Researcher: The site has a single tryptophan, set among loops rich in acidic residues and glycine. The target is UDP-3-O-(3-hydroxymyristoyl)glucosamine N-acyltransferase from Sinimarinibacterium sp. NLF-5-8, possibly just one domain of it.

Target sequence: MHTFKHVFHNGVSAPAYRWKNPDGSEGGIVAASATIDPTVTIQLGAEVCPGASIGEAASIGEGAEIDEHACIGADASIGSDTRISGYVCIGKGVSIGAGAWIGRDARIDNGARIDEGVSLA

Starting 67-residue minibinder: SGYSVEELRAMLIRIMDKPPPERSDAEWDEAYELAEMIGDPERMRKVLRHRKTGKRLQAKQAAAAAQ

Folding the sequences together gives this model.
Amino acid sequence: MHTFKHVFHNGVSAPAYRWKNPDGSEGGIVAASATIDPTVTIQLGAEVCPGASIGEAASIGEGAEIDEHACIGADASIGSDTRISGYVCIGKGVSIGAGAWIGRDARIDNGARIDEGVSLA
Amino acid sequence: SGYSVEELRAMLIRIMDKPPPERSDAEWDEAYELAEMIGDPERMRKVLRHRKTGKRLQAKQAAAAAQ
């Protein structure tokens, strides 16, 4: 695994690599310190910041931004261009639409559905 | 200009640090220009993508409010 220094969307500089999706396609940029299950799909333009974790079969949409230490549960679906702020906990099977904005430290219960464009403080 | 790449990044981060539908056309234009000055084509594409999403959501929210 080769890493390179990357400056993430929130200004954090850290070792990173380009994610390879299970279907063989090129994915987004992920921090070396992130813990990401190999079955996860991370679309182009998405970024996963240091210390974040992403569970089995989760899907990260194009241009989505997963901030430091966020936790994404198994089977969760994060829409395109959505921001998951630091220390957010996303439960299993959560569905979040495109362009949503989930504020720092939020906890989203398993199976919740967050419509596109919704902002939660 | 005279700004370092680090300073340009800080400016871009500030502009992009709010929900896409809340950003004006002037702010989107500035964000794209900053990404261009930094020399980051992936960032330029991301700004355009976020702009498209923001405008779509703006239109959807306006239509819902009119009902």
């Amino acid at each position: 695994m080769h890493t390179f220094k990357h400056v993430f969307h929130n200004g954090v500089s850290a070792p990173a690599y380009r994610w390879k999706n299970p279907d063989g396609s090129e994915g987004g940029i992920v921090a070396a310190s992130a813990t990401i299950d190999p079955t996860v799909t991370i679309q182009l333009g998405a970024e996963v910041c240091p210390g974040a974790s992403i569970g089995e079969a989760a899907s990260i949409g194009e241009g989505a931004e997963i901030d430091e230490h966020a936790c994404i549960g198994a089977d969760a679906s994060i829409g395109s261009d959505t921001r998951i702020s630091g220390y957010v906990c996303i439960g299993k099977g959560v569905s979040i639409g495109a362009g949503a904005w989930i504020g720092r430290d939020a906890r989203i219960d398993n199976g919740a559905r967050i419509d596109e464009g919704v902002s939660l403080a | 200009s005279g700004y370092s790449v680090e300073e340009l990044r800080a400016m871009l981060i500030r502009i992009m640090d709010k929900p896409p539908p809340e950003r004006s056309d002037a702010e989107w234009d500035e964000a794209y220009e900053l990404a261009e000055m930094i020399g980051d084509p992936e960032r330029m594409r991301k700004v355009l993508r976020h702009r498209k999403t923001g405008k779509r959501l703006q239109a959807k929210q306006a239509a819902a409010a009119a009902q």

How do they meet?

Modeller: All structures and binding outcomes here are computed predictions, not laboratory measurements. The binder's helix 3 runs along the target's Glu47, Glu62, Glu65, Asp81 and Glu116. Helix 1 meets the target's Val7 and Asn10, and a binder loop lies against that tryptophan, Trp101. Each variant is compared with the reference, the best design so far.

Researcher: What does R9V/I13L/R49N do to the starting binder?

Modeller: Predicted affinity falls. In helix 1, Val9 still touches the target's Val7, while Leu13 trades the target's Asn10 for His9. In helix 3, Arg49 forms salt bridges with the target's Glu62 and Asp81, but the short, neutral Asn49 only hydrogen-bonds to Glu62. Losing that charge is a plausible cause.

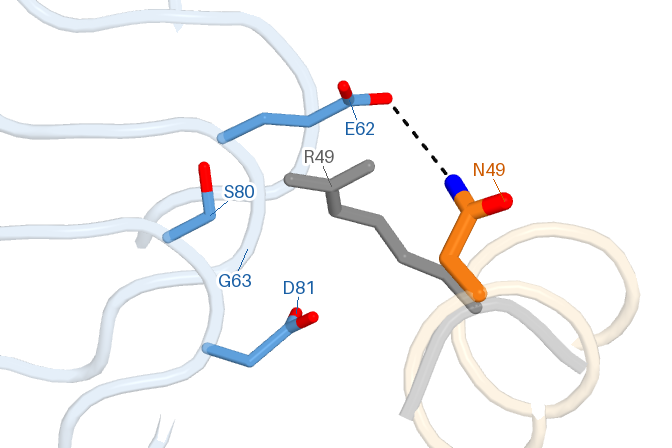
R49N beside the target's Glu62, Ser80 and Asp81, with the old side chain gray, the new one orange and target residues blue. Each close-up shows one of several predicted models, with close polar atoms joined by dashes; the text follows the consensus of the predictions, so the two can differ.

Researcher: And P19Y/K46T/L57P?

Modeller: It ranks far lower, with no reliable placement. The changes remove Pro19 from the target's Trp101, Lys46 from its Glu65, and Leu57 from its Gly99, Glu116 and Gly117. Proline may also disrupt helix 3.

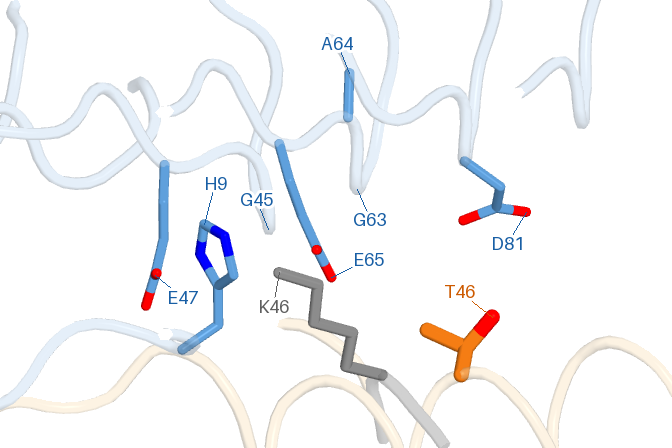
K46T with the target's Gly45, Gly63 and Glu65.

Researcher: What about K18D/K60R?

Modeller: The predicted effect is strongly negative, and the binding position becomes uncertain. Loop residue Lys18 only grazes the target's Trp101, and arginine could in principle keep Lys60's salt bridge to the target's Glu116. The old contacts don't explain this drop.

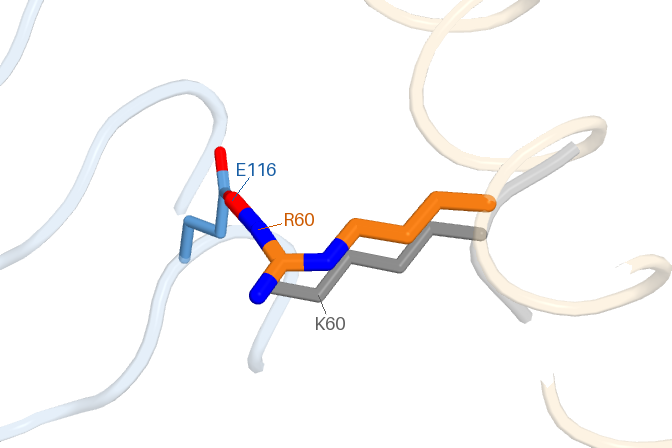
K60R beside the target's Glu116.

Researcher: How does K18E/E42D/Q61H compare?

Modeller: It is predicted to bind more weakly. Shortening the binder's Glu42 to aspartate loses a salt bridge with the target's Arg18, and the binder's Lys46 and His50 lose contacts with the target's Gly63. Glu18 and His61 stay as peripheral as the residues they replace.

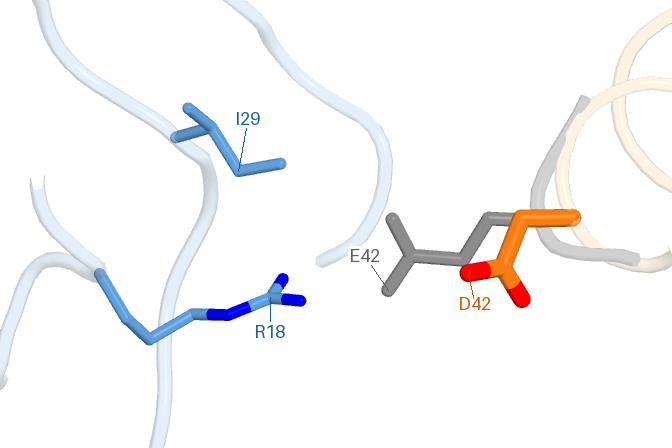
E42D near the target's Arg18 and Ile29.

Researcher: What happens with I13Q/P19D/R56Y?

Modeller: Predicted affinity falls sharply, and no dependable pose emerges. Polar residues replace Ile13 against the target's Asn10 and Pro19 against its Trp101, while tyrosine cannot reproduce Arg56's salt bridge to its Glu116. Any of these could contribute.

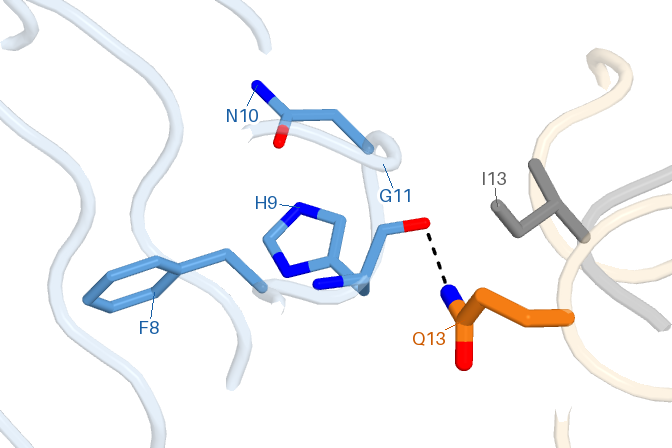
I13Q with the target's His9, Asn10 and Gly11.

Researcher: And D17Y/H50K?

Modeller: The ranking is essentially unchanged, so the start remains the reference. Tyr17 swaps a salt bridge with the target's Arg83 for nonpolar contact with Arg83 and Trp101, though the binder's Pro20 loses Trp101. Lys50 keeps histidine's hydrogen bond to the target's Gly63 backbone and forms salt bridges with Glu65 and Asp81. Gains and losses may cancel.

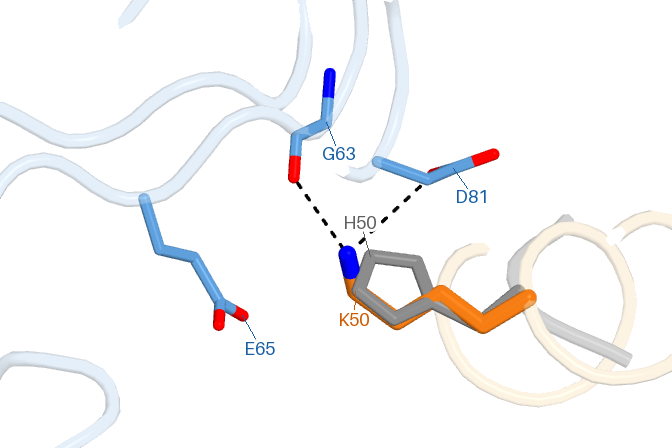
H50K among the target's Gly63, Glu65 and Asp81.

Researcher: What does P20I/E42A/Q58R give?

Modeller: The predicted effect is neutral, and it isn't kept. Ile20 leaves the target's Trp101 and just brushes Asp81 and Gly99. Ala42 loses the bridge to the target's Arg18, position 58 stays off the interface, and some helix 3 contacts with target glycines disappear. Neither Pro20 nor Glu42 appears essential.

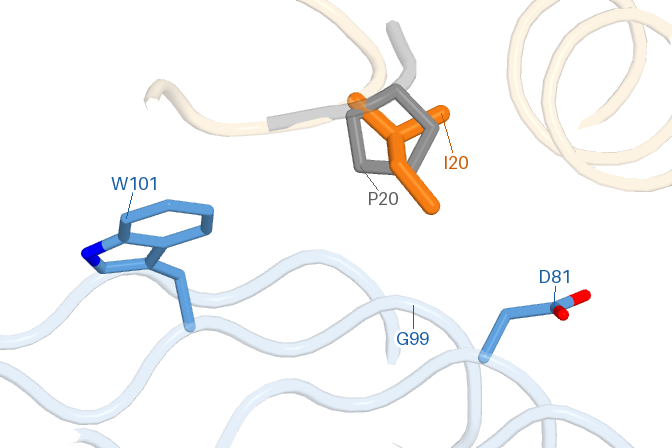
P20I near the target's Asp81, Gly99 and Trp101.

Researcher: How about R9F/K46Y/H50T?

Modeller: It ranks about level, leaving the reference in place. Phe9 still rests on the target's Val7. Tyr46 gives up the target's Gly45, Gly63 and Glu65 for His9, and Thr50 touches Asp81 without histidine's hydrogen bonds. New contacts from the binder's Ile13 and Arg43, to the target's Gly11 and His9 respectively, may compensate.

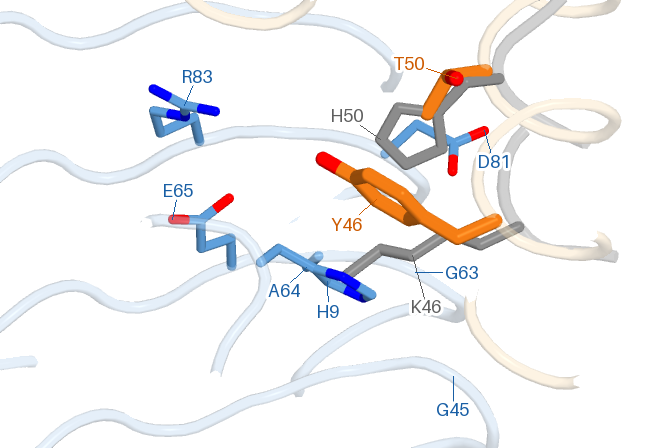
K46Y/H50T with the target's His9, Gly63, Glu65 and Asp81.

Researcher: And K18W/R49N/T53Y?

Modeller: This is expected to reduce affinity greatly, and its placement is unreliable. Arg49 and Thr53 both hold the target's Asp81 in the reference. Asparagine removes the charge, and tyrosine may be too bulky for threonine's place. Trp18 adds bulk to the binder loop, with unknown effect.

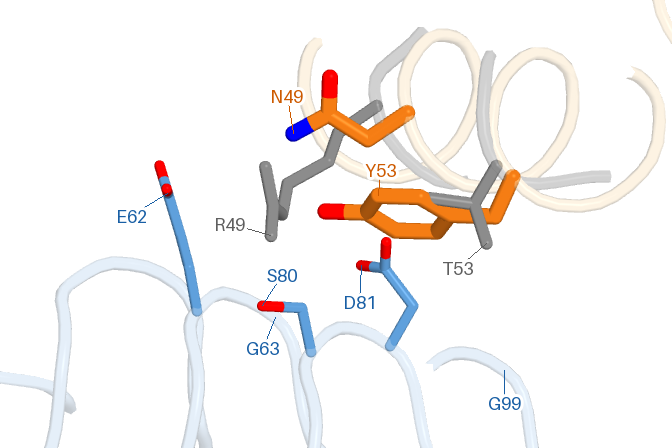
T53Y/R49N laid onto the earlier design's pose, near the target's Glu62, Ser80 and Asp81.

Researcher: What about R14E/K18S?

Modeller: Predicted affinity rises, and this becomes the reference. Position 14 in helix 1 has no lasting target contact before or after, and Ser18 skims the target's Trp101 as lysine does. The contacts don't explain the gain, and neither change is isolated.

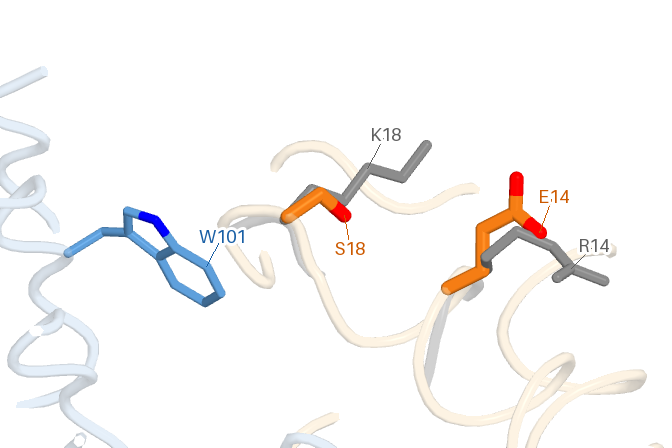
K18S/R14E with the target's Trp101.

Researcher: From there, what does I13R/L57M/K60F do?

Modeller: It ranks lower, and the binder shifts. Arg13 hydrogen-bonds to the target's Asn10 backbone, Met57 moves from the target's Gly99, Glu116 and Gly117 to Val118, and Phe60 loses the Glu116 salt bridge. The binder's Arg45 gains a bridge to the target's Asp81, but its Glu42, Arg43 and Lys46 each lose a polar contact. The new arrangement seems a poorer fit.

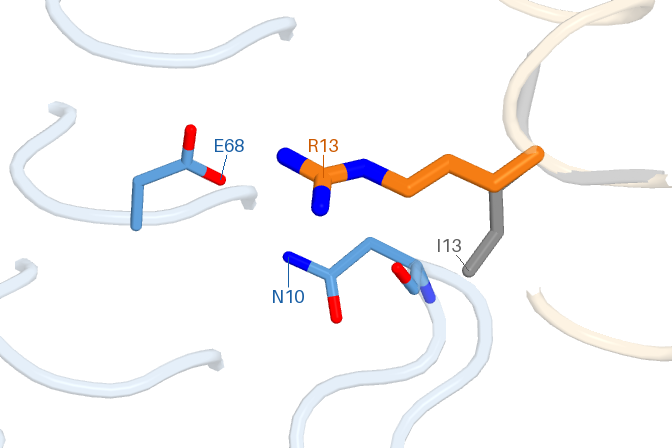
I13R near the target's Asn10 and Glu68, with the old binder laid onto the new pose.

Researcher: And S18K/R43H?

Modeller: It is predicted to bind far more weakly. In helix 3, Arg43 reaches the target's Val7 backbone and Glu47, while the shorter, mostly neutral His43 makes no stable contact. Lys18 merely restores the starting residue, still grazing the target's Trp101, so I suspect the lost arginine matters more.

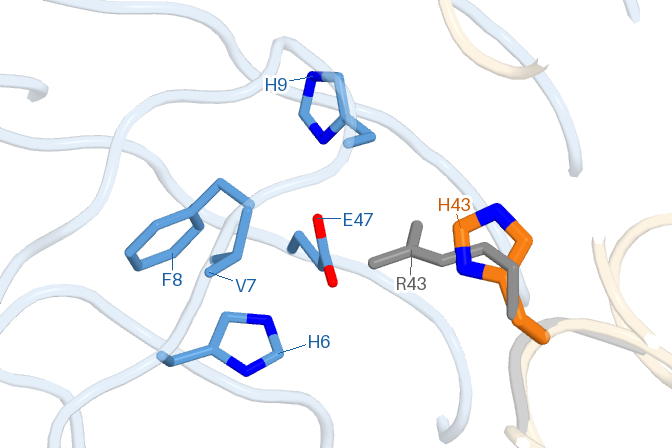
R43H with the target's Val7, Phe8 and Glu47.

Researcher: What happens with R9D/P19M/R49T?

Modeller: Predicted affinity drops steeply, with no trustworthy pose. Aspartate puts a short acid by the target's Val7, and flexible methionine replaces the rigid proline against its Trp101. Threonine lacks the charge and reach that let Arg49 bridge the target's Glu62 and Asp81.

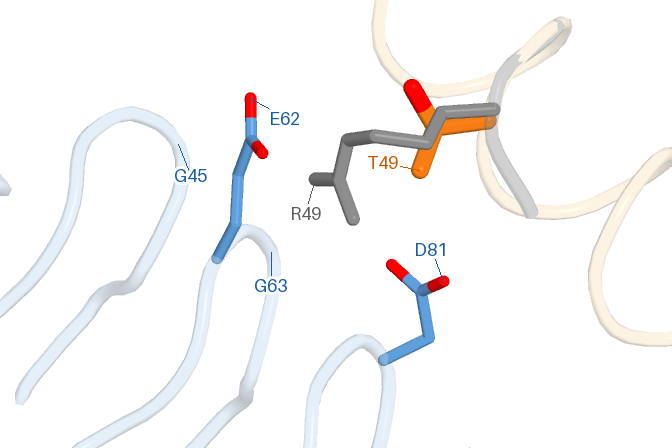
R49T laid onto the earlier design's pose, near the target's Glu62 and Asp81.

Researcher: How does R9Y/D17W/K46Y fare?

Modeller: It ranks much lower, and the binder cannot be placed with confidence. Aromatics replace the binder residues meeting the target's Val7, Arg83 and Glu65. Earlier variants tolerate aromatics at each position, including Tyr46 itself, so the trouble may be this combination, or losing the Asp17 and Lys46 salt bridges together.

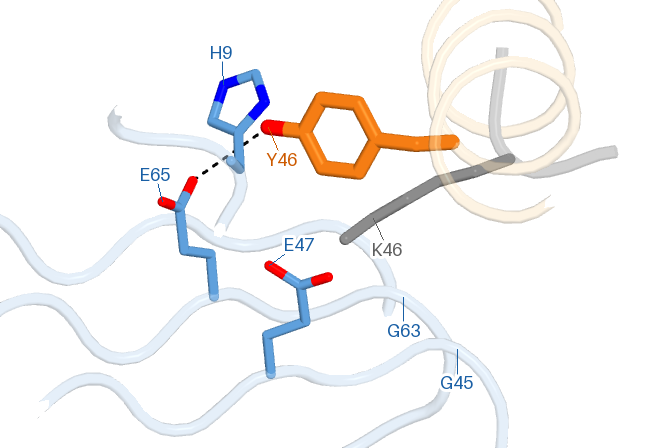
K46Y with the target's His9, Gly45 and Glu65.

Researcher: And P20L/E22D/D40S?

Modeller: This is expected to enhance affinity, and it becomes the reference. Leu20 leaves the target's Trp101 and lies loosely by Asp81 and Gly99, while loop positions 22 and 40 stay off the interface. The binder's Asp17 now touches Trp101, and its Arg43 adds a hydrogen bond to the target's Phe8 backbone. Contacts with the target's Arg18 and Gly45 are lost. A subtle resettling may help, but no single change can be credited.

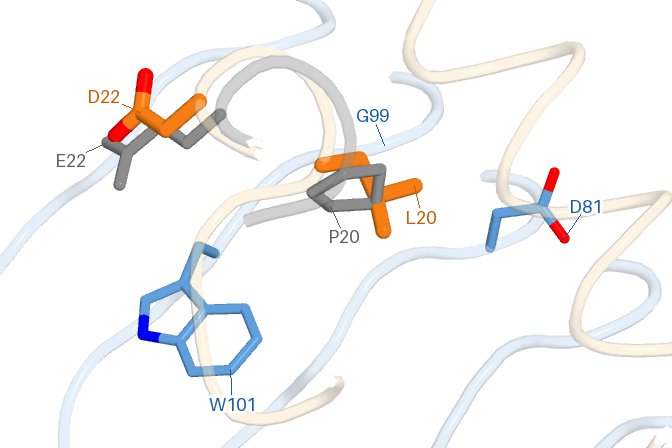
P20L/E22D with the target's Asp81, Gly99 and Trp101.

Researcher: What does R9V/I13T/R49Y do?

Modeller: The predicted effect is strongly negative, with no credible pose. Smaller side chains face the target's Val7 and Asn10, and Tyr49 cannot form salt bridges with its Glu62 and Asp81. Every variant replacing Arg49 ranks lower, which suggests it is an anchor, though it never changes alone.

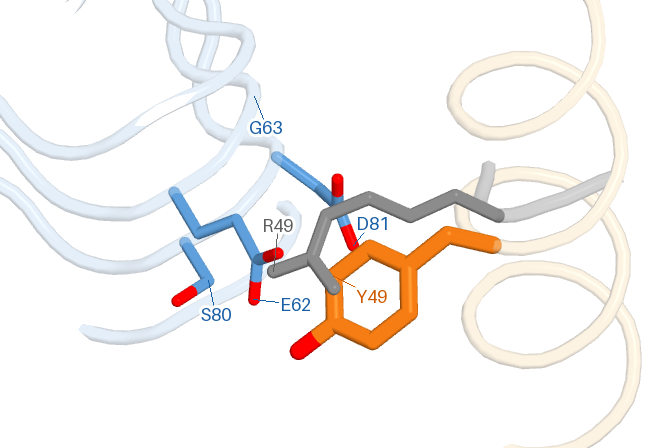
R49Y beside the target's Glu62, Ser80 and Asp81.

Researcher: And R56Y/Q61Y?

Modeller: Predicted affinity falls a long way. Tyr56 hydrogen-bonds to the target's Glu116 and leans against it, while Tyr61 turns a faint contact with the target's Gly117 into a backbone hydrogen bond and closer packing. These additions apparently cannot make up for Arg56's salt bridge.

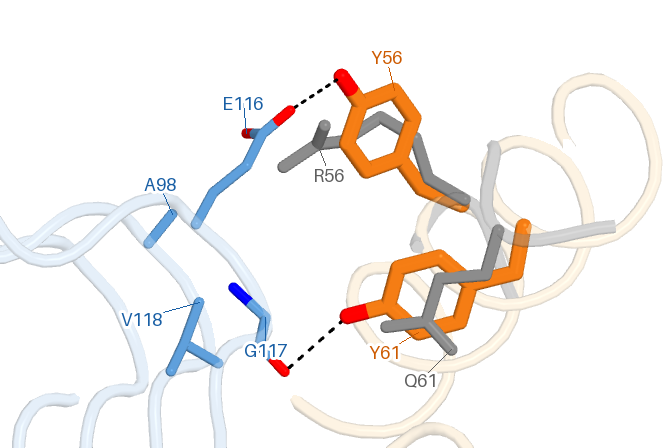
R56Y/Q61Y near the target's Glu116 and Gly117.

Researcher: Which design is best overall?

Modeller: The one carrying R14E/K18S and P20L/E22D/D40S. It ranks far above the start, with a confidently predicted interface.

Final binder: SGYSVEELRAMLIEIMDSPLPDRSDAEWDEAYELAEMIGSPERMRKVLRHRKTGKRLQAKQAAAAAQ

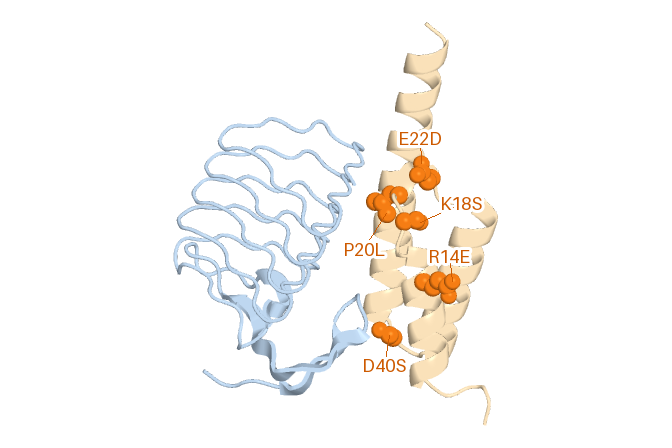
The final complex, with the target pale blue, the binder pale orange and side chains that differ from the start as orange spheres.

Researcher: So what does this target want from a binder?

Modeller: The predictions favor a helix that presents long, positive side chains to the acidic loops. That means Arg49 between the target's Glu62 and Asp81, and Arg56 and Lys60 at its Glu116, with Arg43 reaching the backbone of its Val7 and Phe8. The binder's small, polar Thr53 and its His50 hydrogen-bond to the target's Asp81, and Lys46 pairs with its Glu65, although positions 46 and 50 tolerate some alternatives.

Nonpolar contact completes the interface, with Pro19 on the target's Trp101, Ile13 by its Asn10 and Leu57 over its Gly99 and Gly117. Asp17 adds a salt bridge to the target's Arg83.

The predicted gains come from changes at or beyond the rim of the interface. The predictions favor exploring there, while avoiding neutral replacements for Arg43, Arg49 or Arg56, bulk at position 53 and proline within helix 3. Because the changes come in groups, each of these preferences remains an inference.